The target was the lipocalin-like domain-containing protein from Tenacibaculum.

Target sequence: MKKKAIVIILLWLGCGSAFSQEISTQIIGKWKLKEVGMMGQKGSPLEVFGVAEAYQEYTKPNKFTGFLGEKVTGKFKIDKAANKIEIDVNNESTIFKIKTFTTKNMVLNLKTEEGVITLYYEKVTK

Starting nanobody, numbered sequentially along the chain: EVQLVESGGGVVQPGGSLRLSCAASGFTFKDYWMHWVRQAPGKGPEWVSSISMFGSFKLYADSVKGRFTISRDNSKNTLYLQMNSLRPEDTALYYCARTRGTGFFLFNPSLALDYSSQGTLVTVSS

Predicted starting complex, target first:
Amino acid sequence: MKKKAIVIILLWLGCGSAFSQEISTQIIGKWKLKEVGMMGQKGSPLEVFGVAEAYQEYTKPNKFTGFLGEKVTGKFKIDKAANKIEIDVNNESTIFKIKTFTTKNMVLNLKTEEGVITLYYEKVTK
Amino acid sequence: EVQLVESGGGVVQPGGSLRLSCAASGFTFKDYWMHWVRQAPGKGPEWVSSISMFGSFKLYADSVKGRFTISRDNSKNTLYLQMNSLRPEDTALYYCARTRGTGFFLFNPSLALDYSSQGTLVTVSS
């Protein structure tokens, strides 16, 4: 009777673990910024940031690297229930809302006082 | 040396129009977002409008939407603000400013004021 209860609990935990880890696993790697959206308008990283390349990179267990003309390094945490990525750099927190997430594409919203900035990332393949 | 020189201010009646200019020198104009900020007598700075490096993004404060138009001419290193349907509450000293970054927190009026010295006065009165 106790062995059957343990099996039931493990099966339930396995399903929950697989569900909760999918974004945490798939986000690992480098994501190139392809396009930026603001207030119904779209433009390239060159138009918005003056750089030919911008990216986010996620490394296990919780390392974040961002590049936007300058390189910054910090920690990330994913709140899957809220569809959020929290980035902490030198005790300053930035929250991205996940709008779309696939194995190849990631669309993030950044809320500002003037509106929402939408960031369109594509995963870099080796 | 970086210089931003505003012109085109003056006295107009309510409902009138003015076109402000900001001549830039001492830096690569096309590599910067440009901004208009205003300061009414006895008040703090208020963000008015912003334009991206190539003009793909044009952003406006709610108080001026539909009445003001921001533009730039990168071949002349000049920023413009066309102000139509002017109201007494538009009375202010108008400054231009620059930034390299994006995100609405980077368009904080305090940051924009660091790169404008004189401004141009707009007075709307009957």

Nothing was tested at the bench; all structures and effects on binding are a model's predictions.

The first step combined M53L in CDR2 with G103L and F107I in the binder's long third loop, and was predicted to improve binding. Met53 had rested against target Gly50, whereas Leu53 lay against Glu47. Positions 103 and 107 made no consistent contact before or after, but their neighbours Thr102 and Phe104 now reached target Leu68 and Met38, respectively. No single mutation could be credited, and all three passed into the new parent.

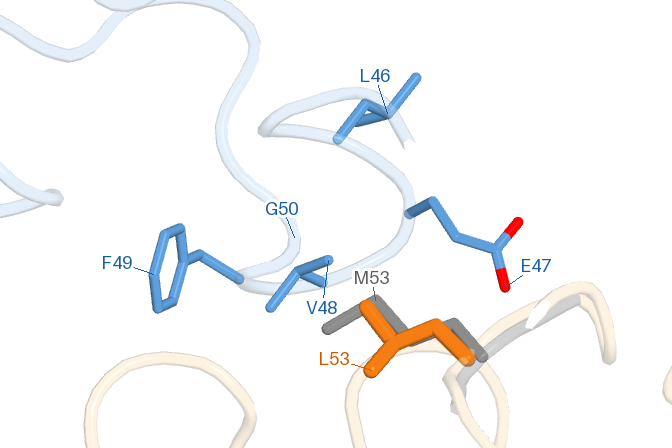
M53L beside target Leu46 to Gly50, with the old side chain gray, the new one orange and the target's residues blue. The close-ups each come from a single predicted structure, whose polar contacts are dashed; the text counts only contacts that most of the models share.

The next step, F54L, T102G and I107L, was predicted to impair binding. In the parent, Phe54 packed against target Leu46 and Glu47, and Thr102 against Leu68. Shrinking both side chains may have weakened this packing, but the variant could not be placed reliably on the target. The parent was kept.

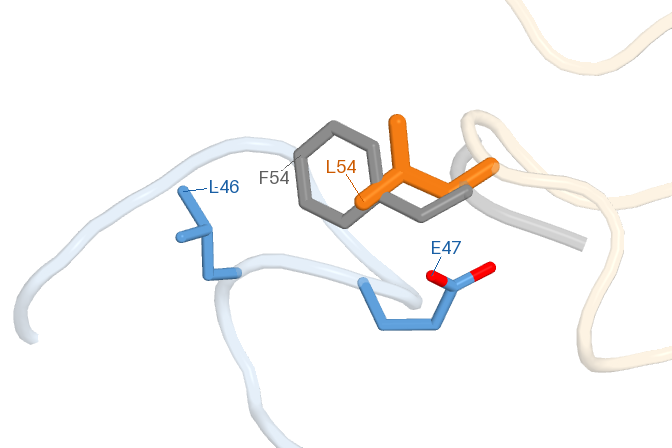
F54L with target Leu46 and Glu47.

Three CDR2 mutations, S52G, L53D and F54Y, were predicted to impair binding severely and were discarded. No dependable pose emerged. Gly52 lacked the serine hydroxyl that had hydrogen-bonded to target Glu47, and Asp53 put a negative charge where leucine had touched that same glutamate. Either could have disrupted the site.

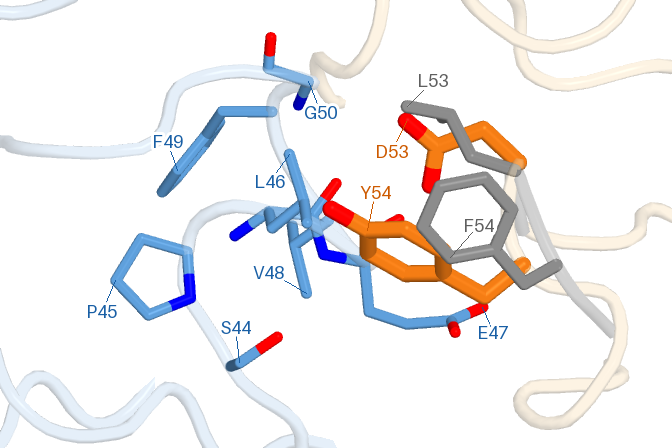
L53D and F54Y overlaid on the parent's pose, with target Ser44 to Gly50.

F57L, made alone in CDR2, was predicted to improve binding and was carried forward. Phe57 had spread across target Met38, Gln41, Lys42, Gly43, Glu47 and Val48, while Leu57 touched only Met38, Gln41 and Lys42. Elsewhere, binder Phe105 gained contact with target Met38, and Thr102 drew back from Leu68. The smaller hydrophobic side chain may have let the binder settle more comfortably against the target's strands, despite covering less of them.

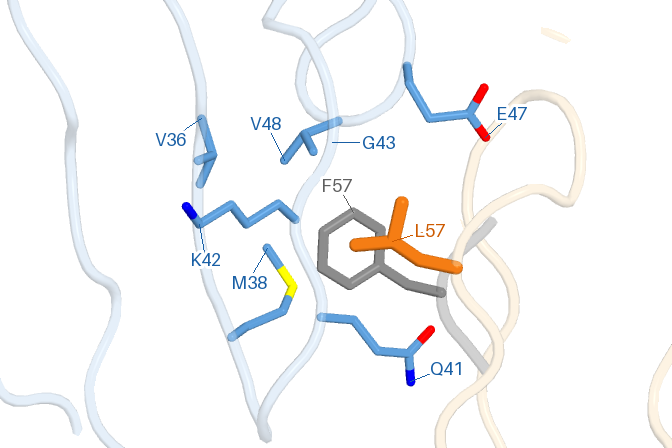
F57L among target Met38, Gln41 to Gly43, Glu47 and Val48.

Together, F54S, K58T and N108R were predicted to impair binding, so the parent stood. Ser54 added a hydrogen bond to target Glu47 but gave up the ring's packing against Leu46 and Glu47, and binder Leu53 lost its main-chain bond to the Glu47 backbone. Thr58 preserved the backbone bond to target Gln41. Arg108 found no stable partner, where Asn108 had grazed target Glu114. The losses around position 54 seemed the likeliest cause.

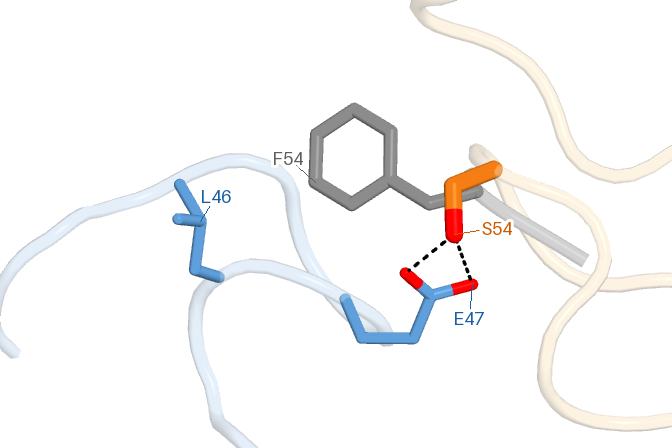
F54S with target Leu46 and Glu47.

For L53H, F54H and F105K, the prediction was greatly impaired binding, and none was retained. The parent's Leu53 and Phe54 covered target Leu46 to Val48, and its Phe105 lay against Met38 and Ile117. Polar or charged replacements probably suited these largely nonpolar contacts poorly, although the variant's pose was too uncertain to show this.

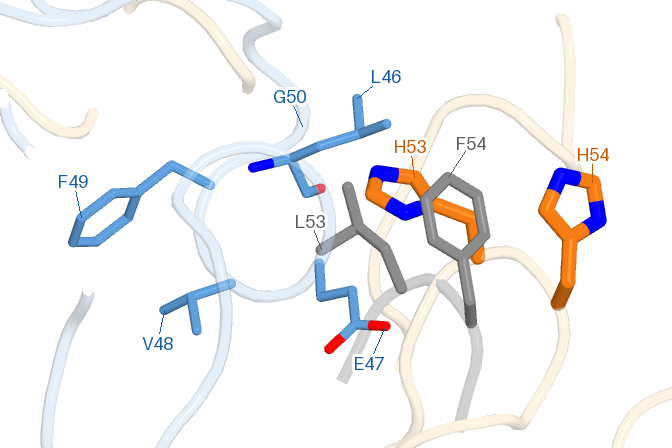
L53H and F54H beside target Leu46 to Gly50.

The pair T102G and L111D was predicted to impair binding and was dropped. Thr102 had only brushed target Phe49, Val51 and Leu68, and Gly102 brushed Phe49 alone; position 111 had no lasting contact in either form. The clearer loss was at binder Phe105, which left target Met38 and Ile117. Added flexibility or charge may therefore have altered the loop's shape.

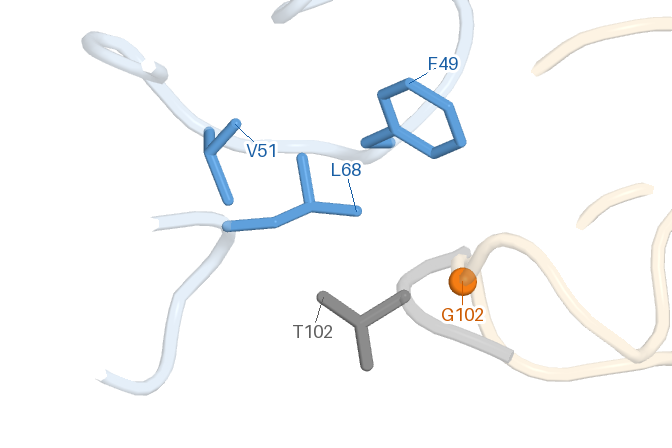
T102G with target Phe49, Val51 and Leu68.

The following step introduced S56K, L59Y and F105I, which were predicted to improve binding. Tyr59 kept the leucine's contacts with target Met38 and Met39, added Gln41, and hydrogen-bonded to the Met38 backbone, as a leucine side chain cannot. Ile105 stayed on target Ile117 and exchanged Met38 for Phe49. Lys56 lost the serine's side-chain bond to target Glu47 but kept the backbone bond and packing. The pose shifted, separating binder Trp47 from target Met39 and binder Leu57 from Met38. The gains apparently outweighed these losses, and the variant became the parent.

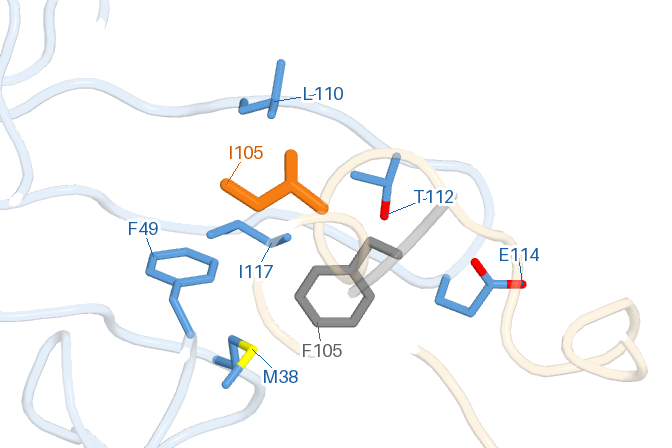
F105I among target Met38, Phe49, Leu110, Thr112, Glu114 and Ile117.

S52R, G101F and P109K were predicted to impair binding sharply, leaving the parent in place. Ser52 had bonded to target Glu47, Gly101 had sat just within reach of Val48 and Phe49, and Pro109 had rested on Glu114. The much larger residues at 52 and 101 may not have fitted, but no reliable complex was available to confirm crowding.

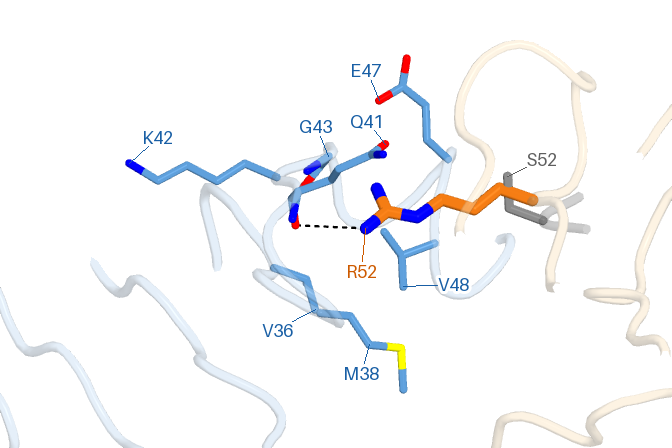
S52R with target Met38, Gln41 to Gly43, Glu47 and Val48.

S52R was then combined with L53W and G101Y. This set was also predicted to impair binding severely and was rejected. All three mutations added bulk where the parent met target Glu47 to Phe49, and the binder's placement became uncertain. Any attraction between Arg52 and target Glu47 was evidently too little to compensate.

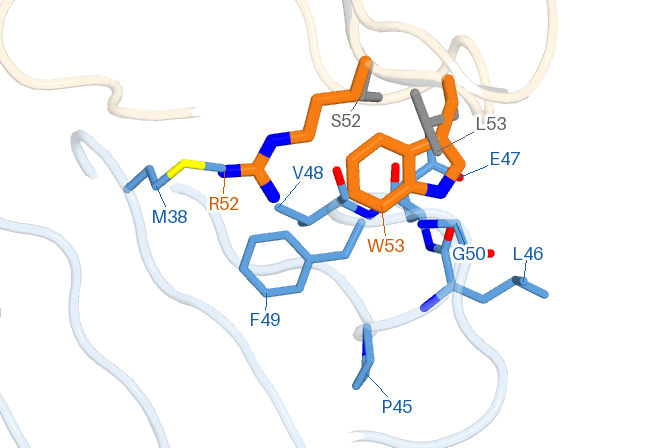
L53W and S52R overlaid on the parent's pose, with target Met38 and Pro45 to Gly50.

A step comprising S52N, G101E and N108D was predicted to impair binding greatly and was set aside. Asn108 had packed against target Glu113, next to Glu114, so an aspartate there risked repulsion. Glu101 brought charge toward the target's nonpolar Val48 and Phe49, and Asn52 altered a hydrogen-bond partner of Glu47. Without a trustworthy pose, these explanations remained conjecture.

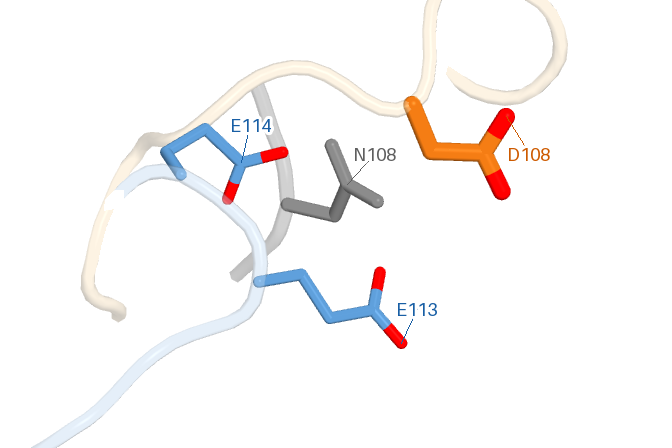
N108D overlaid on the parent's pose, with target Glu113 and Glu114.

With L57H, T102Y and F104I, binding was predicted to be heavily impaired, and the parent was retained. Leu57 had lain along target Gln41 to Gly43, and Phe104 against Met38. The mutations made the first more polar and the second smaller, while placing a large ring at 102, near target Phe49 and Leu68. The complex was poorly defined, and their effects could not be separated.

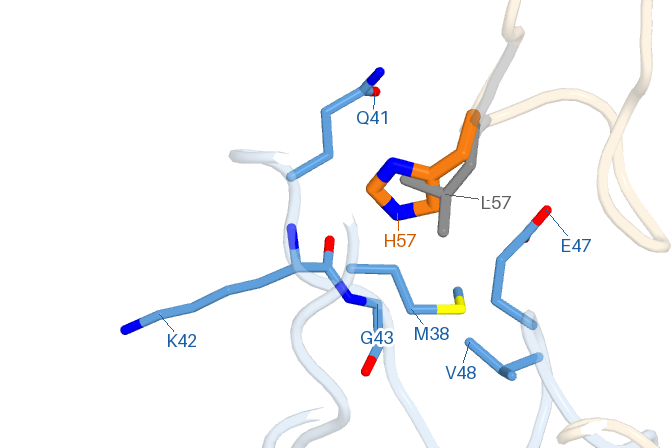
L57H overlaid on the parent's pose, with target Met38, Gln41 to Gly43, Glu47 and Val48.

G55D, Y59N and S110G were predicted to impair binding strongly and were not kept. No convincing pose was found. The Gly55 backbone had bonded to target Glu47, so aspartate may have both strained the CDR2 turn and repelled the glutamate. Asn59 was probably too short to reproduce the tyrosine's contacts with target Met38, Met39 and Gln41. Binder Ser110 had only skimmed target Glu114.

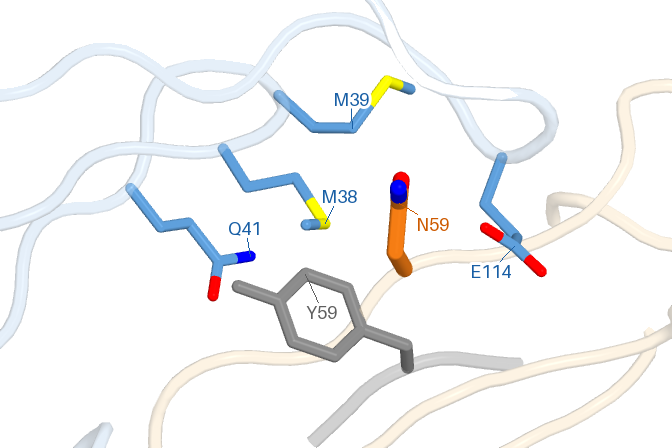
Y59N with target Met38, Met39, Gln41 and Glu114.

Next came F54H and Y59L, which were predicted to impair binding and were discarded. His54 gained a hydrogen bond to target Glu47 but lost the packing against Leu46 and Glu47, much as serine had. Leu59 still touched target Met38 and Met39, without the tyrosine's hydrogen bond or its contact with Gln41. The pose shifted and binder Trp47 returned to target Met39, which apparently did not repay the losses.

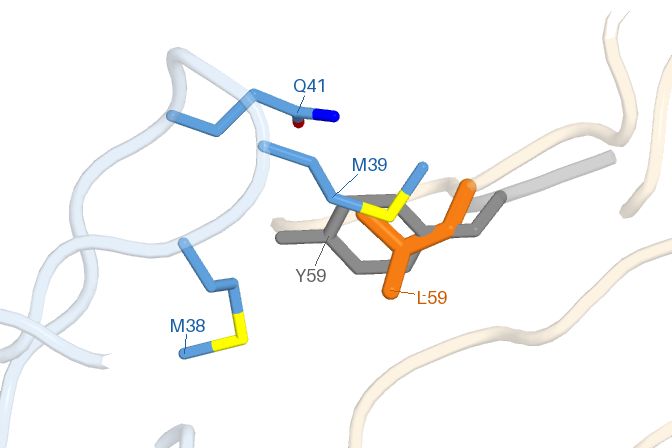
Y59L with target Met38, Met39 and Gln41.

G101P and N108R were together predicted to improve binding, and both entered the parent. Pro101 packed against target Phe49, which glycine had scarcely reached, and may have stiffened the loop. Whereas Asn108 had touched target Glu113, Arg108 formed a salt bridge and a backbone hydrogen bond with Glu114. As the pose shifted, binder Leu103 reached target Leu119 and binder Phe104 reached Thr94, while Pro109 left Glu114. Arg108 had found no partner in an earlier step, so its salt bridge probably depended on the surrounding sequence and pose.

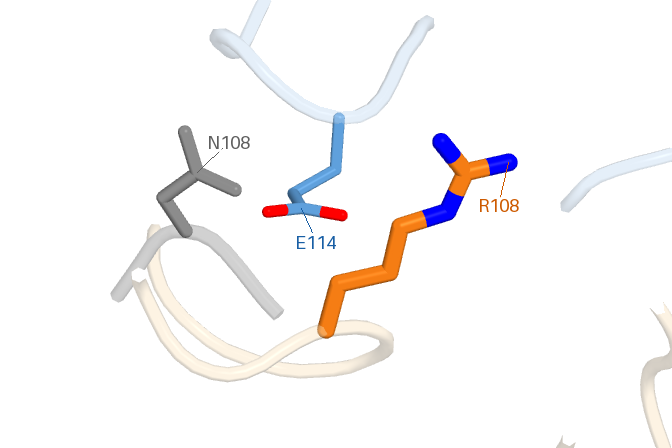
N108R with target Glu114, the previous binder overlaid on the new pose.

K58T and S110L were predicted to leave binding essentially unchanged and were not adopted. Binder position 58 bonded to target Gln41 through its backbone, which threonine did as readily as lysine, and binder position 110 had no persistent contact with either side chain. Phe104 lost its contact with target Thr94 at little apparent cost.

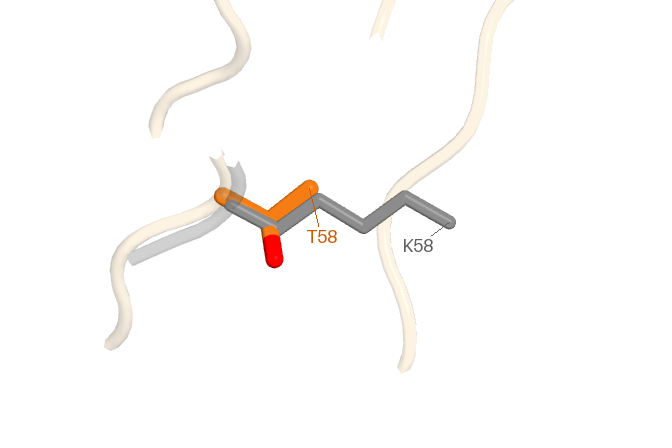
K58T, with no target residue near enough to be drawn.

Combining F54S, K58T and Y59L was predicted to impair binding, and the parent remained. Ser54 again traded packing for a hydrogen bond to target Glu47, and Leu59 held only Met39. Binder Leu53 lost target Phe49 and exchanged its bond to the Glu47 backbone for another to that residue. New contacts from binder Trp47 to target Met39 and binder Ile107 to Glu114 did not make up the difference. Since Thr58 kept its backbone bond and had appeared harmless in the preceding step, positions 54 and 59 were the probable causes.

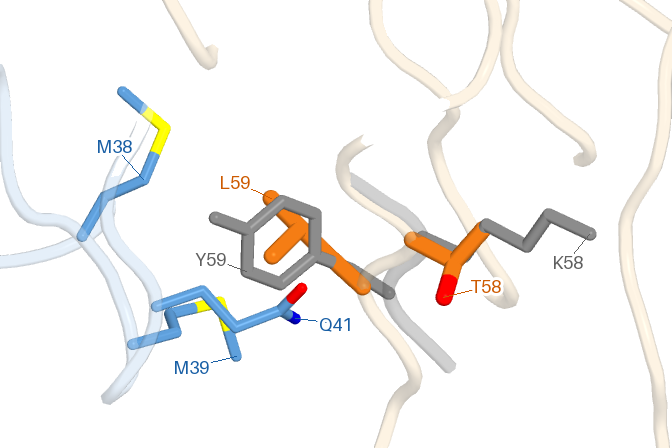
Y59L and K58T with target Met38, Met39 and Gln41.

The best design carried M53L, S56K, F57L, L59Y, G101P, G103L, F105I, F107I and N108R. It was predicted to bind far better than the starting nanobody, through a confidently modelled interface.

Final sequence: EVQLVESGGGVVQPGGSLRLSCAASGFTFKDYWMHWVRQAPGKGPEWVSSISLFGKLKYYADSVKGRFTISRDNSKNTLYLQMNSLRPEDTALYYCARTRPTLFILIRPSLALDYSSQGTLVTVSS

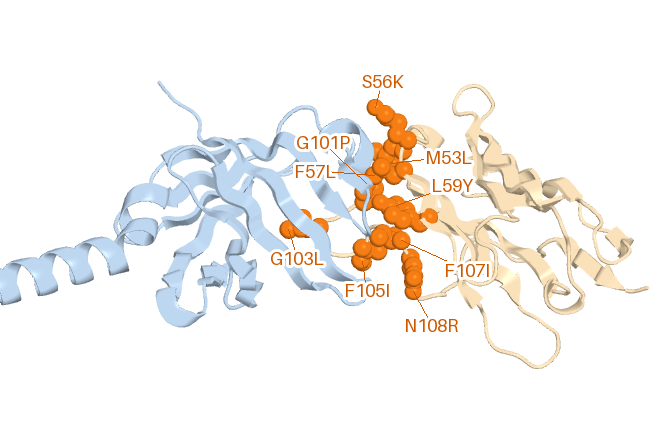
The whole final complex, with the target pale blue, the binder pale orange and side chains that differ from the start as orange spheres.

Overall, the predictions favored a CDR2 that surrounded target Glu47 with hydrogen bonds, from the small Ser52 side chain and the backbone of residues 53 to 56, with glycine at 55. Leucine at 53 and phenylalanine at 54 supplied nonpolar packing, and binder Trp33 held target Met38 and Val48. Along target Met38 to Gly43, leucine was preferred to phenylalanine at 57, and the best designs had a tyrosine at 59 that could both pack and hydrogen-bond. In the third loop, the favored arrangement set Pro101 and the hydrophobic Leu103, Phe104 and Leu106 against the target patch around Phe49, Leu68, Leu110, Ile117 and Leu119, with a positive Arg108 beside target Glu114. The predictions disfavored variants with bulky residues at 52, aromatic residues at 101, polar replacements for Phe54, shorter side chains at 59, glycine at 102, or acidic residues near target Glu47, Glu113 and Glu114, although each of these was tried only alongside other mutations.